User: This site mixes exposed backbone, polar and charged side chains, and a little hydrophobic surface. How does a nanobody satisfy such a mixture? The target is a tRNA_anti-like protein, possibly a single domain of it, from a Saprospiraceae bacterium.

Target: MKKILTFGLLIALLAGIYGYFQWNKPHKDTSKISADVVLDANDLLHAFESDESKANTQYLDKVIKVNGIIKQVENNESGKITLILATDGEMSSITCNFEPPAAKGLTQLRQGQQISIKGLCSGALMDDLMGNTVVLDRCSLAQK

Starting nanobody: EVQLVESGGGLVQAGGSLRLSCVASGIDISENDLAWYRQPPGNERDWVATITKKGTVYADSVKGRFTVSRDNAKNTLYLQMNSLEPEDTATYYCWDFQSDIWGQGTLVTVSS

Backbone model:
């Protein structure tokens, strides 16, 4: 009886320790991941605008290296940075979300500057009034 | 030494057109990323457009009204501004990304 209770408590403690470390495990950015696809911001946006279902098959959940021009740099809470890349369409863009540490130093980037970004494609937000954007998450700077 | 010299600014009536020039020396404009910026009186410098080997990208406020081009033989970047509005009043600068060199600017004033 006591040995069974002691073993059960030890398993519960180990499971709790394991769960704590898994809960606090940092998310990795894409800096050490090879890109599955390389294309320009306009091509990526146009793919989703032309046929969202087909674009999801090609790009959703893939690591994309996108080349584009910075339209906006947004400072978010907790050291997160969002880079908005310009595209040809009115009110259209690529939204690139950076988390620490990959977000570090990005506030010195300038609108109009060419940049290469790797990120995980989460899909697109398509709206006639708010505009269209393709969302990349866990982004990192990429070499041109 | 890299130099960029803007010209072609002036006073123009709303709805009018104006073409700005940016003459470059010390770089080859066909090889570099170049941009136009503008600084309205008493405000920060705003991005207007960027030209790369792959094409030109415009800020939303100027899409459809402004066109960037270059003449490689003259090593000159142009900004054609059409349908001008009073809010387009600013000093216009060209910028070379590779050298991080700015021109001195040319003033455009758009009257009502």
């Amino acid at each position: 009886m006591k040995k069974i209770l002691t073993f059960g408590l030890l398993i519960a403690l180990l499971a709790g320790i394991y769960g704590y470390f898994q809960w606090n495990k940092p998310h990795k950015d894409t800096s050490k991941i090879s890109a599955d696809v390389v294309l320009d911001a306009n091509d990526l946006l146009h793919a989703f605008e032309s046929d969202e279902s087909k674009a999801n098959t090609q790009y959703l959940d893939k690591v994309i290296k996108v080349n584009g021009i910075i339209k906006q740099v947004e400072n978010n809470e907790s050291g997160k940075i969002t880079l908005i890349l310009a595209t040809d369409g009115e009110m259209s863009s690529i939204t690139c979300n950076f988390e620490p540490p990959a977000a570090k130093g990005l506030t010195q980037l300038r609108q109009g500057q060419q940049i290469s970004i790797k990120g995980l494609c989460s899909g697109a937000l398509m709206d006639d009034l708010m505009g269209n954007t393709v969302v990349l998450d866990r982004c990192s700077l990429a070499q041109k | 030494e890299v130099q960029l010299v803007e010209s072609g600014g002036g006073l123009v009536q709303a709805g009018g057109s104006l073409r700005l020039s940016c003459v470059a020396s010390g770089i080859d404009i066909s090889e570099n990323d170049l941009a136009w910026y503008r600084q309205p009186p008493g405000n920060e410098r705003d991005w207007v457009a960027t030209i790369t080997k792959k094409g030109t990208v415009y800020a939303d406020s100027v899409k459809g009204r402004f066109t960037v081009s270059r003449d490689n033989a003259k090593n000159t970047l142009y900004l054609q501004m059409n349908s001008l509005e009073p809010e387009d009043t600013a000093t216009y600068y060209c910028w070379d990304f590779q050298s991080d060199i700015w021109g001195q600017g040319t003033l455009v004033t758009v009257s009502s």

Reply: The starting binder rests Trp47, Thr50 and Val57 against the target's Ile69. Its Tyr37 and Thr50 hydrogen-bond to the backbone of target Gln111 and Gly112, while its Lys54, Asp60 and Asp100 form salt bridges with target Asp40, Lys71 and Arg110. Numbering is sequential along each chain, without an antibody scheme. All structures and effects on binding here are computed by a model rather than measured.

User: What does T52E do in the binder's CDR2?

Reply: It ranks worse, so the starting sequence remains the working design. Thr52 only grazes the target's Ile69 and Gln114, and with glutamate the model finds no reliable placement for the binder. A longer, charged side chain may fit poorly here, though no contacts are available to confirm that.

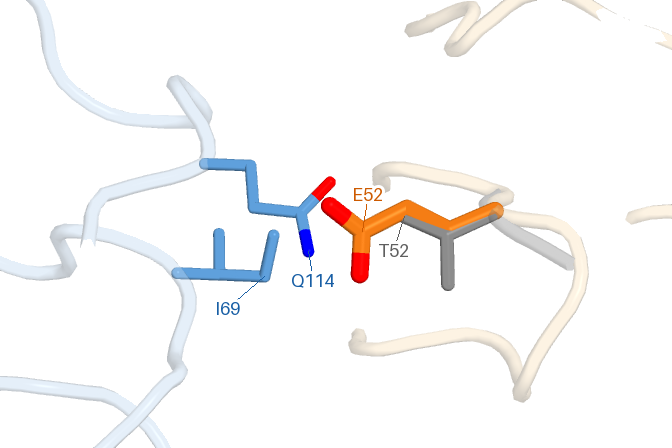
T52E overlaid on the earlier design's pose near target Ile69 and Gln114, with the old side chain gray, the new one orange and target residues blue. In every panel, a dashed line is a polar contact in that particular model; the text follows the consensus of the predictions, so the two can differ.

User: And V57A, also in CDR2?

Reply: Predicted affinity rises sharply, and this variant becomes the working design. Alanine still touches the target's Ile69, as valine does. Binder Trp47 now reaches target Lys71, Thr50 packs against target Gly112, and Thr52 hydrogen-bonds to target Gln114. Trimming the branched side chain probably lets its neighbours settle closer.

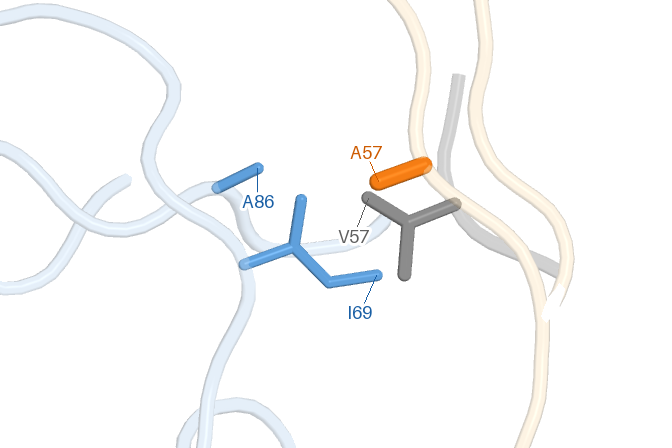
V57A beside target Ile69 and Ala86.

User: What about T50L?

Reply: It is predicted to be very harmful and is dropped. The binder's Thr50, in CDR2, lies against target Ile69 and Gly112 and hydrogen-bonds to the Gly112 backbone. The leucine variant has no dependable pose. Leucine is bulkier and lacks a hydroxyl, and either difference could be responsible.

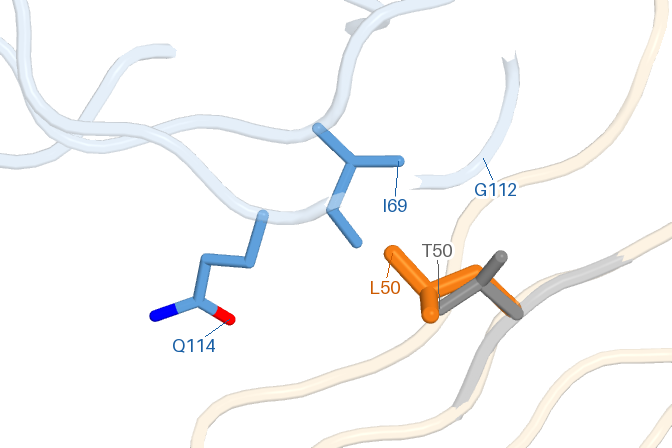
T50L overlaid on the earlier design's pose, with target Ile69, Gly112 and Gln114.

User: How does T52S compare?

Reply: It ranks about level with the working design, which keeps threonine. Serine preserves the hydrogen bond to target Gln114 but gives up the packing against it. Taken with the glutamate result, this suggests that a small hydroxyl side chain suits the position and the methyl group adds little.

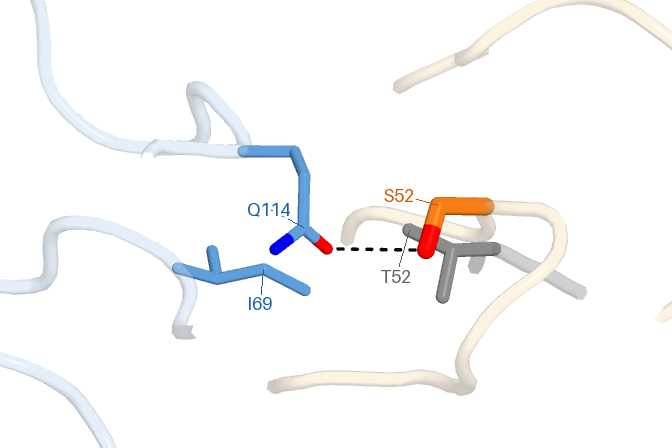
T52S near target Ile69 and Gln114.

User: What happens with A57Y?

Reply: The variant is less likely to bind, by the model, so Ala57 stays. Tyrosine keeps the contact with target Ile69 and adds a hydrogen bond to target Asp40, and binder Asp100 gains a salt bridge to target Arg110. However, binder Thr52 loses its hydrogen bond to target Gln114. The ring may shift the binder enough to outweigh the new polar contacts.

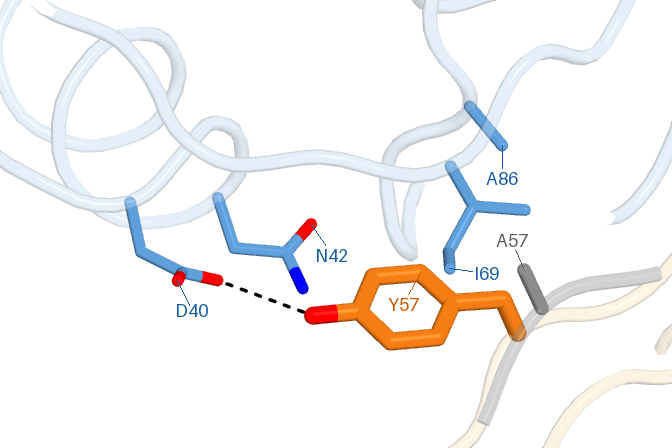
A57Y among target Asp40, Asn42, Ile69 and Ala86.

User: And A57S?

Reply: Predicted affinity falls, and alanine is retained. Serine touches target Ile69 just as alanine does, so the contacts do not explain the drop. One possibility is that a hydroxyl beside this hydrophobic side chain sheds water without finding a partner.

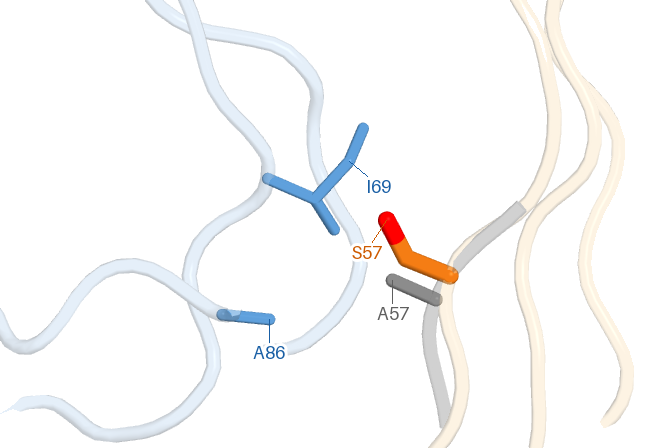
A57S next to target Ile69 and Ala86.

User: What does K54L do?

Reply: It is predicted to be harmless but brings no gain, so lysine stays. This CDR2 residue trades its salt bridge with target Asp40 for packing against target Gln114. Either the charge pair contributes little, as is common in exposed positions, or the new packing compensates.

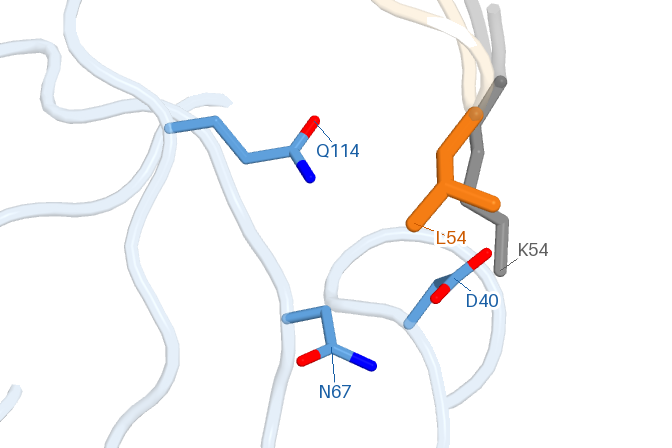
K54L with target Asp40, Asn67 and Gln114.

User: How about F97N, in CDR3?

Reply: The ranking hardly moves, and the substitution is not kept. Phenylalanine lies against the target's Gln113, which the shorter asparagine only brushes. Meanwhile, binder Trp95 picks up contact with Gln113 and binder Thr52 with target Ile69, perhaps making up for the missing ring.

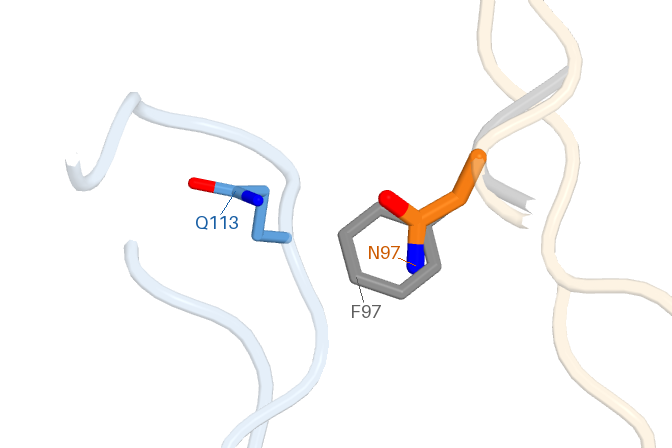
F97N beside target Gln113.

User: What is the effect of Y58R?

Reply: It ranks worse, leaving Tyr58 in place. Neither side chain at this CDR2 position makes a lasting contact with the target, so the interface offers no direct explanation. An effect of the added charge, or a change in the loop's shape, is possible.

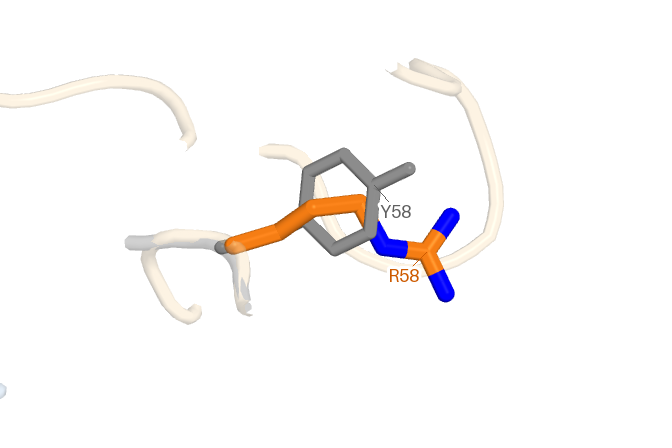
Y58R, with no target residue close enough to be drawn.

User: And A57W?

Reply: The model makes this variant far less likely to bind, and it is set aside. Tryptophan still meets target Ile69, and binder Asp100 gains a salt bridge with target Arg110. But binder Thr50 no longer packs against target Gly112, nor binder Asp60 against target Lys71. The large ring plausibly props the surfaces apart, consistent with valine and tyrosine also trailing alanine.

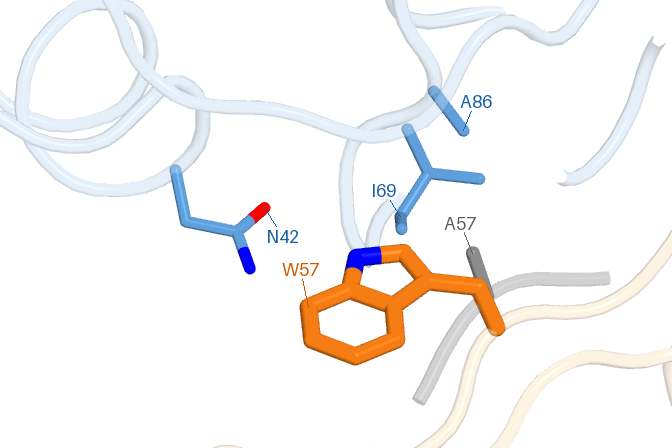
A57W near target Asn42, Ile69 and Ala86.

User: What does Y58Q give?

Reply: Predicted affinity is essentially unchanged, and the working design keeps tyrosine. Glutamine likewise has no stable contact with the target. The ring therefore seems dispensable, which points to something about arginine itself as the cause of the earlier drop.

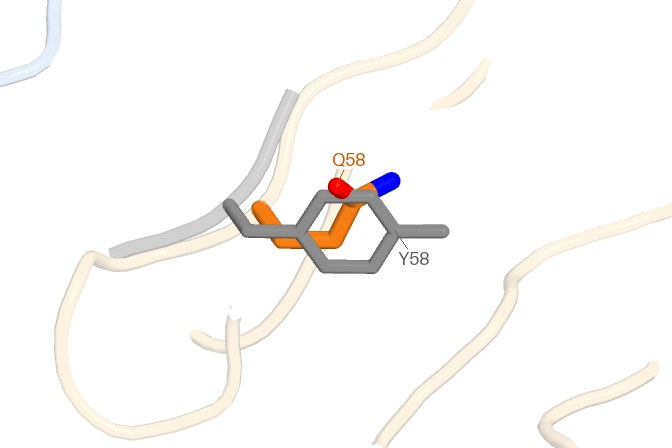
Y58Q, with no target residue within drawing range.

User: How does F97Q fare?

Reply: It is predicted to be helpful and joins V57A in the working design. Glutamine keeps phenylalanine's contact with target Gln113, then extends to target Gln114 and hydrogen-bonds to its backbone. Binder Asp33 also gains contact with Gln114, Trp95 with Gln113, and Thr52 with target Ile69. In exchange, Thr52 loses its hydrogen bond to Gln114, and binder Asp60 its packing on target Lys71.

The new Trp95 and Thr52 contacts also appear with asparagine, without a net benefit. The likelier advantage is glutamine's extra methylene, which lets its amide reach the target's strand.

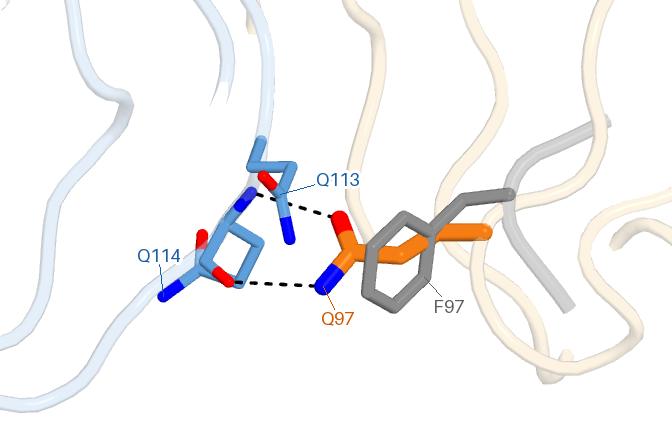
F97Q alongside target Gln113 and Gln114.

User: What about Q97L?

Reply: Predicted affinity falls steeply, so Gln97 stays. Leucine still touches target Gln113 but loses both the packing and the backbone hydrogen bond at Gln114, and binder Asp33 loses its contact there too. This supports a role for the amide. It does not fully explain the size of the drop, since phenylalanine and asparagine also lack that bond.

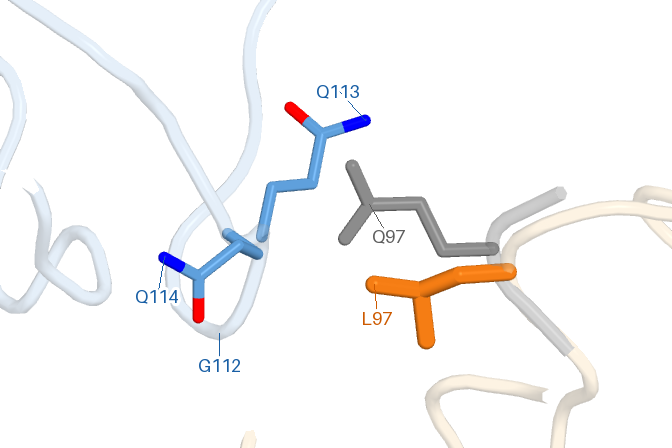
Q97L with target Gly112, Gln113 and Gln114.

User: And S99T, further along CDR3?

Reply: It ranks about the same and is not carried forward. Neither serine nor threonine engages the target consistently, so the added methyl presumably has little to act on.

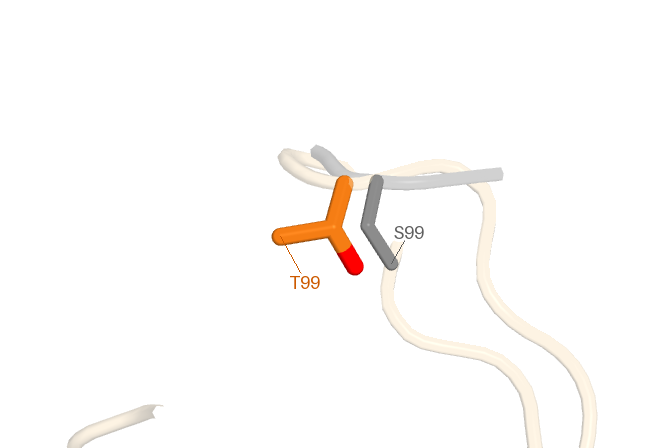
S99T, with no target residue near enough to be shown.

User: What does K54R do?

Reply: By the model, binding is about as likely as before, and lysine remains. Arginine preserves the salt bridge with target Asp40, while its packing moves from Asp40 to target Asn67. With leucine also tolerated, this position appears undemanding.

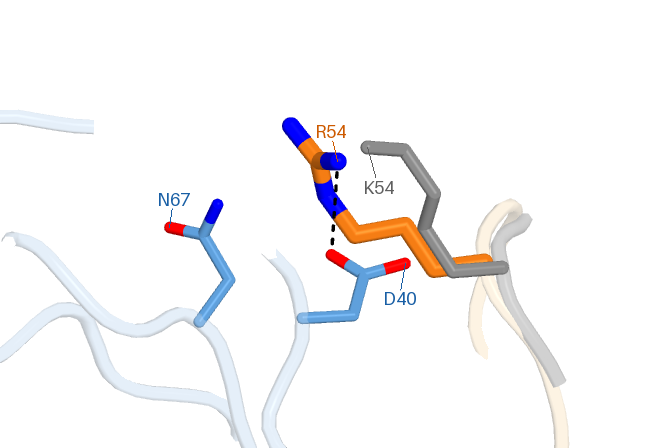
K54R near target Asp40 and Asn67.

User: Which design comes out best overall?

Reply: The one carrying V57A and F97Q. It ranks far above the start, and its interface is predicted with confidence.

Final nanobody: EVQLVESGGGLVQAGGSLRLSCVASGIDISENDLAWYRQPPGNERDWVATITKKGTAYADSVKGRFTVSRDNAKNTLYLQMNSLEPEDTATYYCWDQQSDIWGQGTLVTVSS

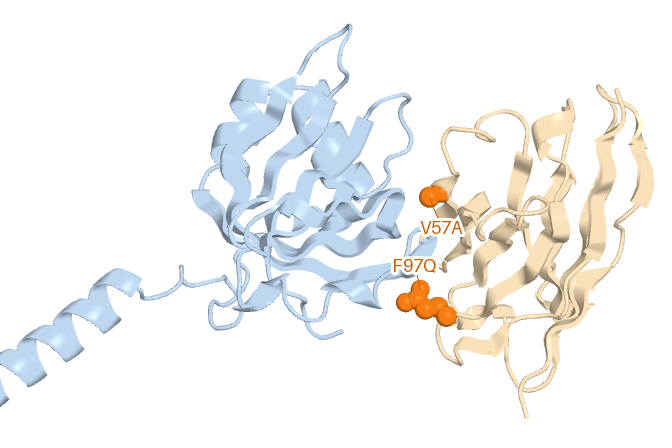
The whole final complex, with the target pale blue, the binder pale orange and the side chains that differ from the start as orange spheres.

User: What does this target want from a binder?

Reply: The predictions favor a close fit around the target's Ile69, together with hydrogen bonds to the backbone from Gln111 to Gln114. On the binder, that means a small, nonpolar alanine at 57, threonine at 50 against target Gly112, and threonine or serine at 52. At 97 they favor glutamine, which is long and polar enough to bond to the backbone of target Gln114.

Binder Tyr37, Trp47, Trp95, Asp33 and Asp100 complete the modelled interface, although no variant tests them. Binder positions 54 and 99 accept the substitutions tried, and 58 accepts glutamine. The predictions argue against bulk or a hydroxyl at 57, leucine at 50 or 97, glutamate at 52 and arginine at 58.